# Fitting a minibinder to a Rho-binding antiterminator

How can a small helical protein grip a surface that is partly charged and partly greasy? The target, a Rho-binding antiterminator from Paraglaciecola, offers a helix on which acidic and hydrophobic side chains lie close together, beside strands with exposed backbone groups. Burying the greasy parts can pay, but any charge or polar group buried with them needs a partner.

Target sequence: MEVNKGIACDLYDYLEIACMYRYQIRLILKSGEVLLGVPKTTVIEDKKELLLLECGSNQRQKIATLNLKTMEVLTANAKFTRIEF

Starting binder, 63 residues: NSPKDMLRDRFRRLEALRGNVKSPENKAAYEYIVEQVAKVDSMSDQEAAELRKAVLALILALQ

Backbone model:
Amino acid sequence: MEVNKGIACDLYDYLEIACMYRYQIRLILKSGEVLLGVPKTTVIEDKKELLLLECGSNQRQKIATLNLKTMEVLTANAKFTRIEF
Amino acid sequence: NSPKDMLRDRFRRLEALRGNVKSPENKAAYEYIVEQVAKVDSMSDQEAAELRKAVLALILALQ
Repeated sequence: MEVNKGIACDLYDYLEIACMYRYQIRLILKSGEVLLGVPKTTVIEDKKELLLLECGSNQRQKIATLNLKTMEVLTANAKFTRIEF
Repeated sequence: NSPKDMLRDRFRRLEALRGNVKSPENKAAYEYIVEQVAKVDSMSDQEAAELRKAVLALILALQ
């Protein structure tokens, strides 16, 4: 995994950066499920961190960040392209 | 590992960049974050998680 910025960030930094810049992403879950969408934010519910992913108009999914395997960035000229969790 | 611990760790990274805080907007953001982190022991996990995002945003603006 290669970091486009000079200072290494923890894996949660990349997820939050994707939310801030509203990258279009492809998520691969540990289950093998593949999701496409725009990450909106993370929230904490019942001591679990969840990603809110917008998968289309008014369609949002909450995904436990513990279940993430791979995030691929589809947006051109993004600061990074692929994160393995 | 707790949301408060993650906030404290990220805030340490911001403190290392405080010499880069130049614009009035970034100074205001920095002062707000310092004020809020001073209250970290009374924060909820959700409040710490939200403040952590603001800290990251300022770190990125300073790099």

Every structure and binding outcome here comes from computation, and none is a measurement. The binder meets the target through its helices 1 and 3. Each candidate is built from the running best and compared with it, beginning with the starting binder.

## The start of helix 1

Q: Does P to Y at position 3 push the binder's predicted affinity up or down?

A: Neither, it seems. The binder's P3 rests against target I44, and the tyrosine does the same. The larger ring finds no additional partner in this design, and the mutation is not kept.

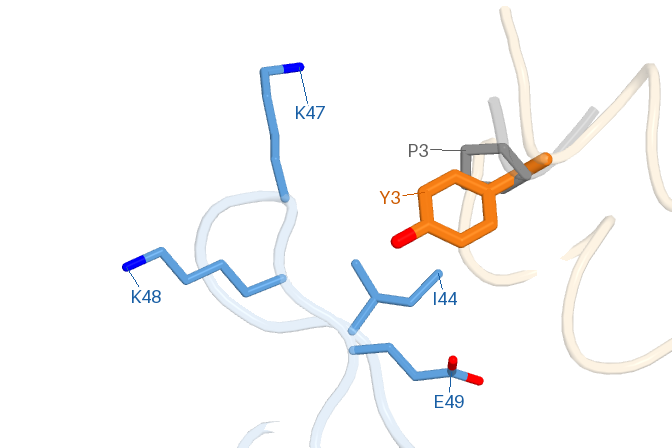
P to Y at binder position 3 beside target I44, K47, K48 and E49, with the old side chain gray, the new one orange and target residues blue. Dashes in these pictures mark polar contacts in a single prediction; the text counts only contacts that most of the models share.

## The charged middle of helix 3

Q: Is the variant with R to E at position 52 predicted to bind more strongly?

A: No, more weakly. The binder's R52 forms salt bridges with target E16 and E49. Glutamate would put a negative charge between those acids, a likely reason why the variant has no reliable modelled placement.

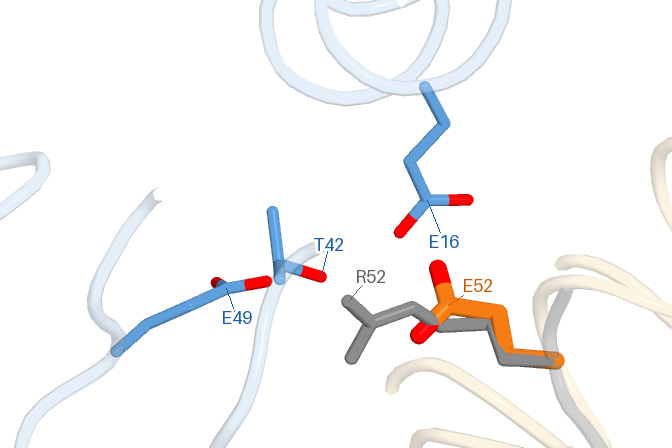
R to E at position 52, laid onto the earlier design's pose, near target E16, T42 and E49.

Q: Should K to Q at position 53 bind worse than the running best?

A: Yes, it is predicted to. The binder's K53 donates hydrogen bonds to target T41 and the backbone of T42. Glutamine can donate too, but it is shorter and uncharged, and its complex cannot be modelled with confidence.

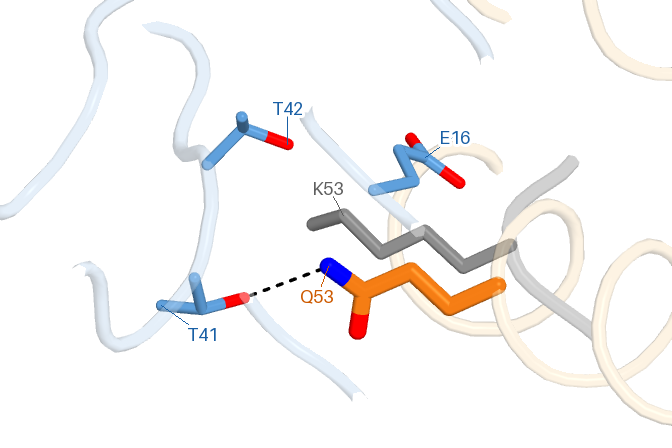
K to Q at position 53, near target E16, T41 and T42.

Q: For predicted binding, is K to H at position 53 an upgrade or a downgrade?

A: A downgrade, again with an uncertain pose. Histidine is also shorter than lysine and mostly neutral. Both results suggest that the target's threonines are best served by a long, flexible, positively charged donor, so K53 stays.

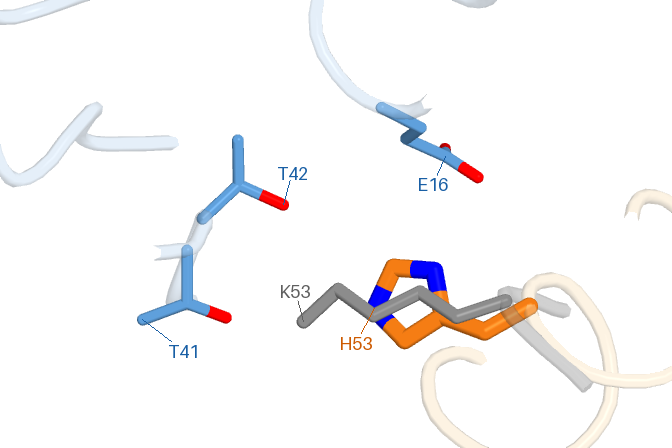
K to H at position 53, near target E16, T41 and T42.

## Hydrophobic contacts along the target helix

Q: If you tried M to F at position 6, what would you anticipate for binding?

A: A predicted improvement. The binder's M6 touches target Y12, while phenylalanine reaches both Y12 and C9. A flat, rigid ring plausibly covers this patch better, although binder L60 loses touch with target M20. The F6 design becomes the running best.

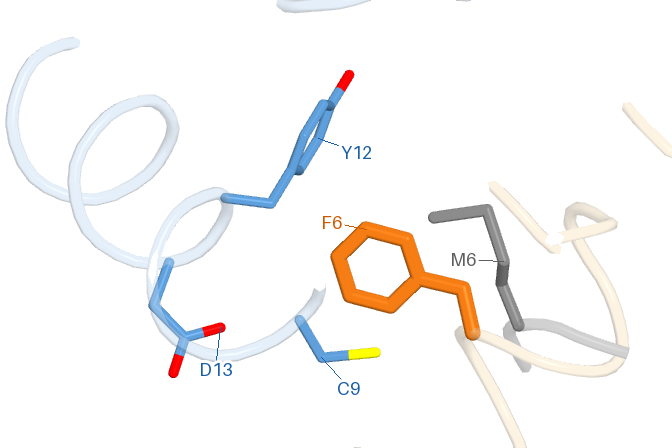
M to F at position 6, near target C9, Y12 and D13.

Q: Any predicted binding benefit from L to F at position 60?

A: None; it is a large liability. The binder's L60 lies against target I17, and phenylalanine leaves no dependable pose. The ring may fit this spot less well than a compact, branched side chain.

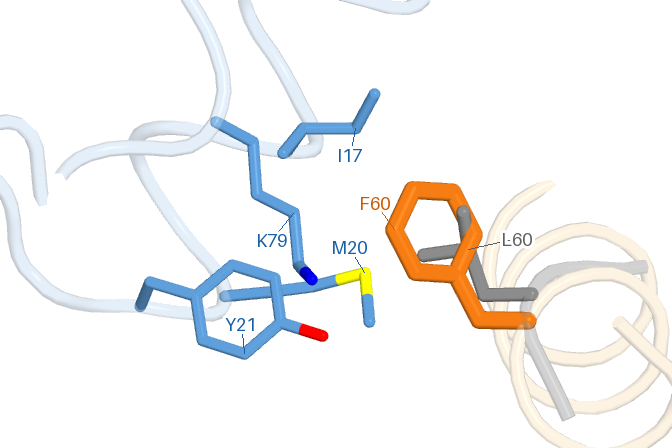
L to F at position 60, near target I17, M20, Y21 and K79.

## Polar and aromatic contacts around the site

Q: Do P to Y at position 3 and D to H at position 9 together push predicted affinity up or down?

A: Up. Where proline touched only target I44, the binder's Y3 also meets K5 and E49 and hydrogen-bonds to the backbone of K47. Binder H9 keeps the aspartate's contact with target C9, adds E2 and hydrogen-bonds to D10. Binder K53 also gains a hydrogen bond to target T42.

Removing a negative charge near target acids makes chemical sense, and tyrosine alone made little difference earlier. But that was before F6, and H9 is never tried alone, so the credit belongs to the pair. Both join the running best.

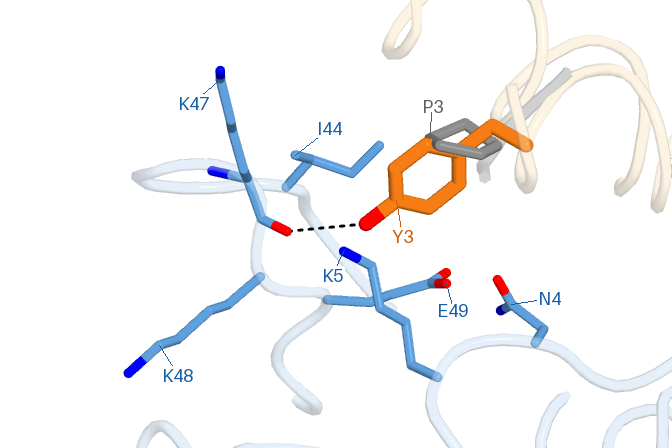
P to Y at position 3, near target N4, K5, I44, K47, K48 and E49.

Q: Is the variant with R to W at position 10 and E to R at position 50 predicted to bind more strongly?

A: No, far more weakly, and its placement is uncertain. The binder's R10 pairs with target D13 and E16, whereas its E50 only grazes target T42. Losing those salt bridges is the likelier cause, but the mutations are not tested separately.

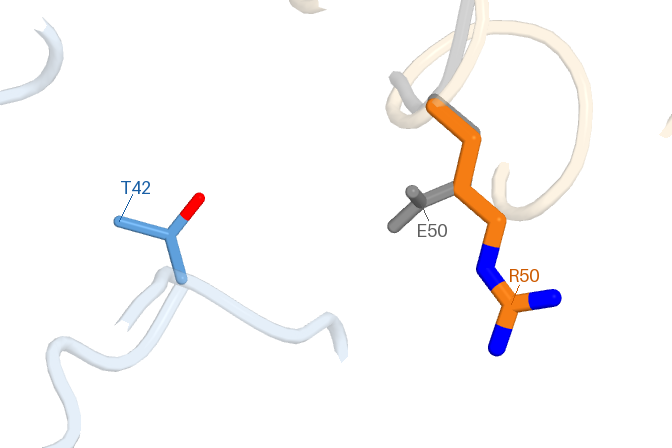
E to R at position 50, laid onto the earlier design's pose, near target T42.

Q: Should Y to D at position 3 bind worse than the running best?

A: Yes, far worse in the prediction, with no trustworthy pose. Aspartate is probably too short to replace the binder tyrosine's packing around target I44 and its bond to the K47 backbone. It would also bring a negative charge toward target E49.

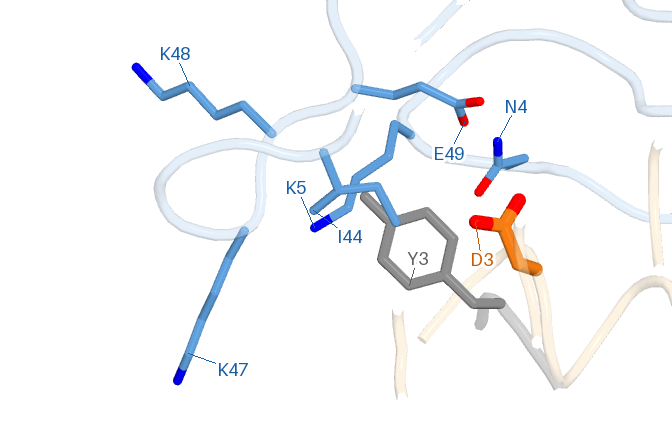
Y to D at position 3, laid onto the earlier design's pose, near target N4, K5, I44, K47, K48 and E49.

## The patch around target C9 and Y12

Q: For predicted binding, is F to W at position 6 an upgrade or a downgrade?

A: A steep downgrade. In the running best, binder F6 nestles against target N4, C9 and Y12. Tryptophan yields no settled arrangement, perhaps because its double ring overfills the space.

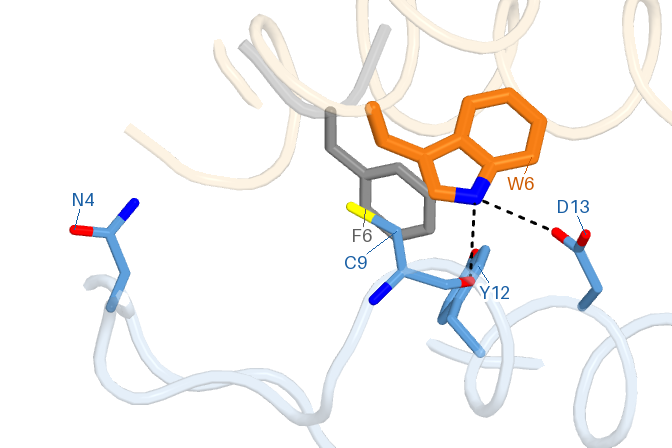
F to W at position 6, near target N4, C9, Y12 and D13.

Q: What would you anticipate from F back to M at position 6?

A: A large predicted decline. Methionine touches the same target residues, but contacts vanish elsewhere: binder Y3 with target K5, binder H9 with target E2, and the salt bridge from binder R13 to target D10. The phenyl ring may therefore help position its neighbours on helix 1.

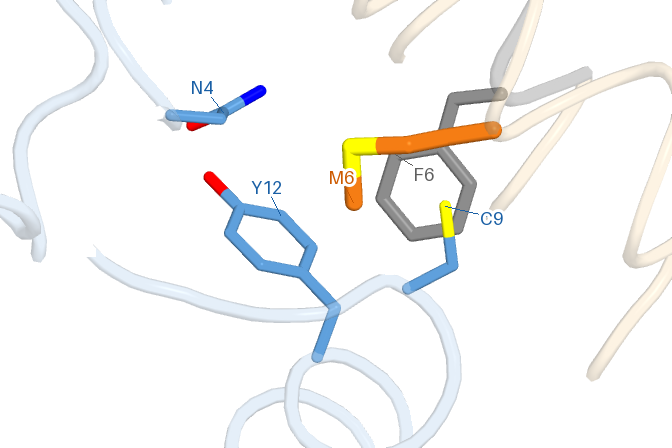
F to M at position 6, near target N4, C9 and Y12.

Q: Any predicted benefit from F to L at position 6?

A: None; the cost is large. Leucine makes no lasting contact with the target. Binder Y3 and H9 again lose target K5 and E2, and binder K53 loses a hydrogen bond to target T42. Hydrophobicity alone seems insufficient here, and F6 stays.

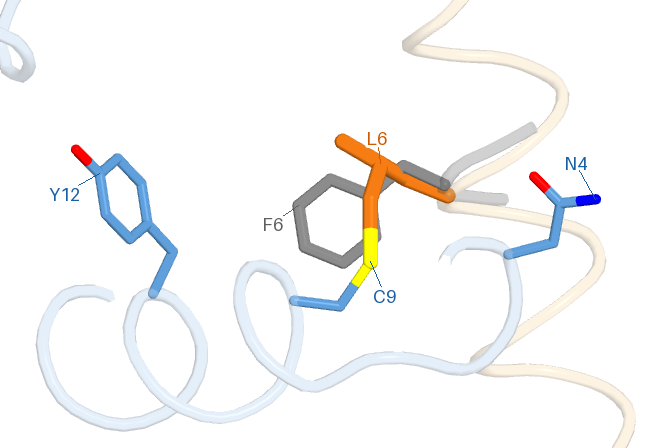
F to L at position 6, near target N4, C9 and Y12.

## Helices 1 and 3 together

Q: Do Y to K at position 3 and L to W at position 60 push predicted affinity up or down?

A: Down. Binder K3 retains only target I44 from the tyrosine's partners, while binder F6 and H9 lose target N4 and E2. At the other end, binder W60 extends beyond target I17 to Y21 and K79, and binder L56 picks up I17. Losses on helix 1 may outweigh these gains, but neither mutation is isolated, and additional contacts need not be favorable.

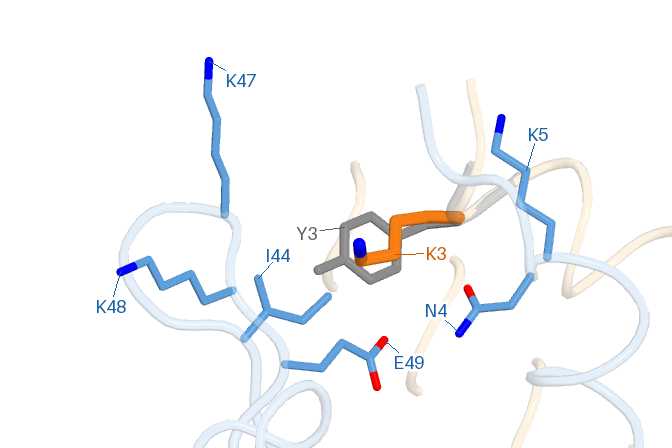
Y to K at position 3, near target N4, K5, I44, K47, K48 and E49.

Q: Is the variant with H to R at position 9 and R to T at position 52 predicted to bind more strongly?

A: No, much more weakly, and no pose is convincing. The pair replaces the histidine that meets target E2, C9 and D10, and the arginine that bridges target E16 and E49. Threonine cannot make those salt bridges, which fits the earlier result at binder position 52, though R9 may share the blame.

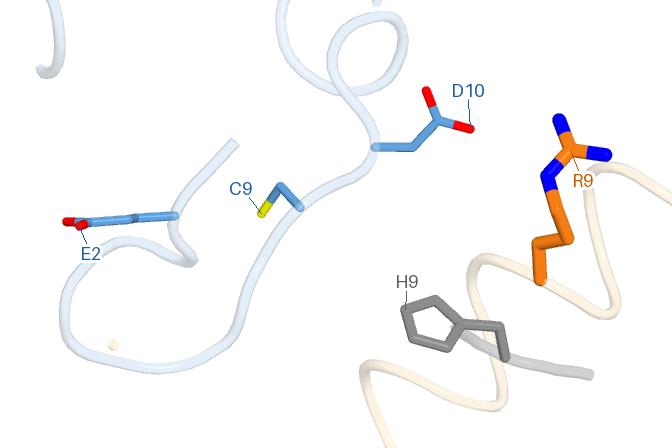
H to R at position 9, near target E2, C9 and D10.

## The margins of the interface

Q: Should R to K at position 8 bind worse than the running best?

A: No, it is predicted to bind better. Neither side chain holds a steady contact with the target. Binder Y3 even loses target K5, and binder H9 loses target E2 and its hydrogen bond to D10, so the contacts do not explain the gain. The K8 design becomes the running best.

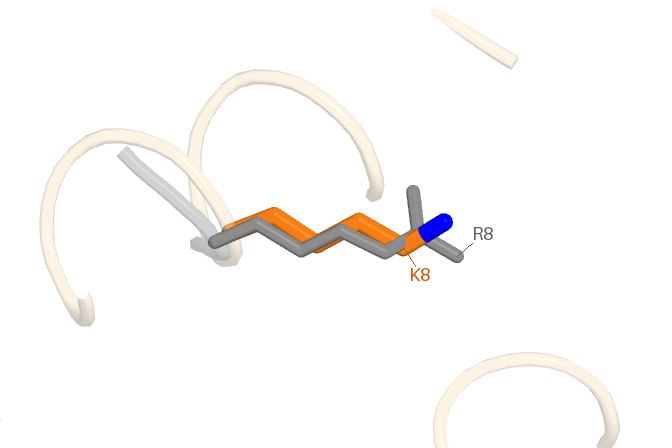
R to K at position 8, with no target residue close enough to draw.

Q: For predicted binding, are D to E at position 5 and A to V at position 49 an upgrade or a downgrade?

A: A sideways move. The binder's D5 touches target V3, while E5 has no steady partner. Binder V49 sits against target I44 just as alanine does. The pair is tolerated but not kept.

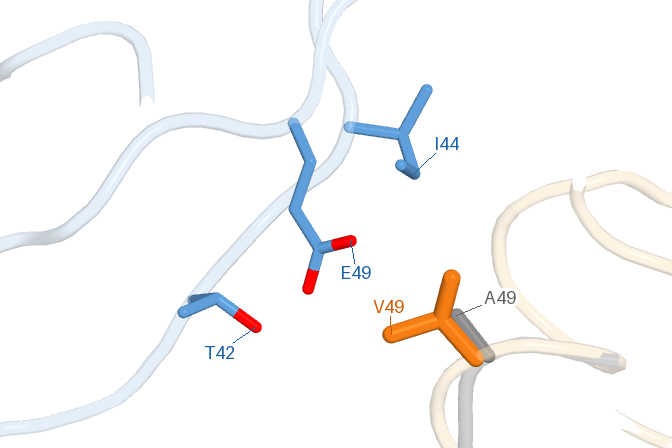
A to V at position 49, near target T42, I44 and E49.

Q: What would you anticipate from D to E at position 5 with V to A at position 40?

A: A predicted decline. Binder E5 trades target V3 for M1, and binder Y3 loses a hydrogen bond that it makes to the target's E49 backbone in the running best. Position 40, on binder helix 2, has no steady target contact with either residue. Shrinking it might loosen the binder's own fold, but neither mutation is tested alone, and the pair is dropped.

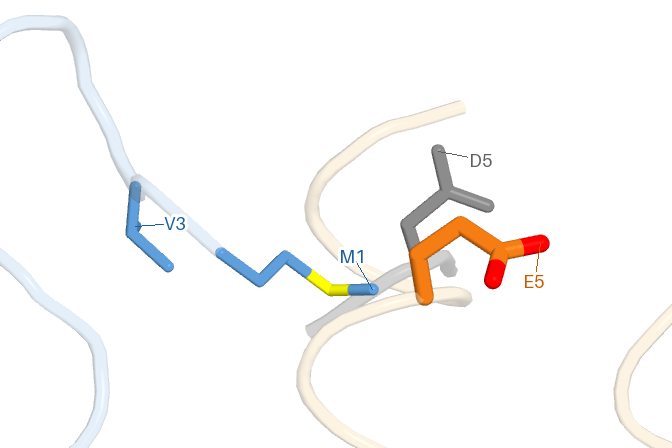
D to E at position 5, near target M1 and V3.

## What this target wants from a binder

The best design carries Y3, F6, K8 and H9. It has a confidently modelled interface and is predicted to bind far better than the start.

Final binder: NSYKDFLKHRFRRLEALRGNVKSPENKAAYEYIVEQVAKVDSMSDQEAAELRKAVLALILALQ

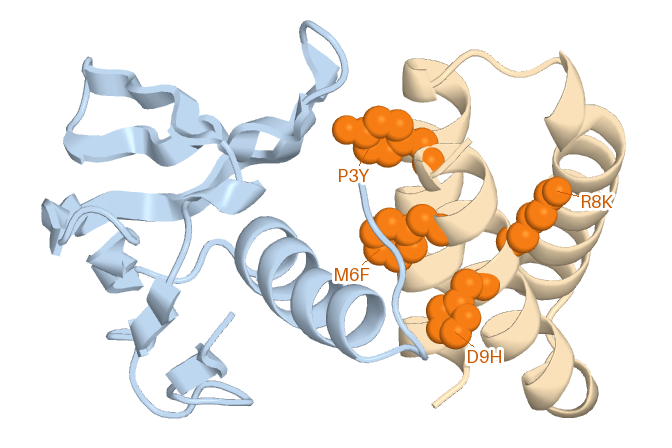
The final complex, with the target pale blue, the binder pale orange and side chains that differ from the start as orange spheres.

On helix 1, the predictions favor phenylalanine at binder position 6, against target C9 and Y12, over methionine, leucine or tryptophan. Alongside F6 and H9, they favor tyrosine at position 3, which covers target I44 and bonds to the backbone of K47 and E49. Lysine is preferred to arginine at position 8, for no evident reason.

The favored designs answer the target's acids with positive charge: binder R10 faces D13 and E16, R13 faces D10 and D13, and R52 faces E16 and E49. Binder K53 supplies a long donor for target T41 and T42, and binder L56 and L60 cover the hydrophobic stretch at target I17 and M20. R13 and L56 are never mutated, so their roles rest on modelled contacts alone.

The predictions argue against acids at binder positions 3 and 52, glutamine or histidine at 53, and phenylalanine at 60. They also caution against giving up the salt bridges of R10 and R52.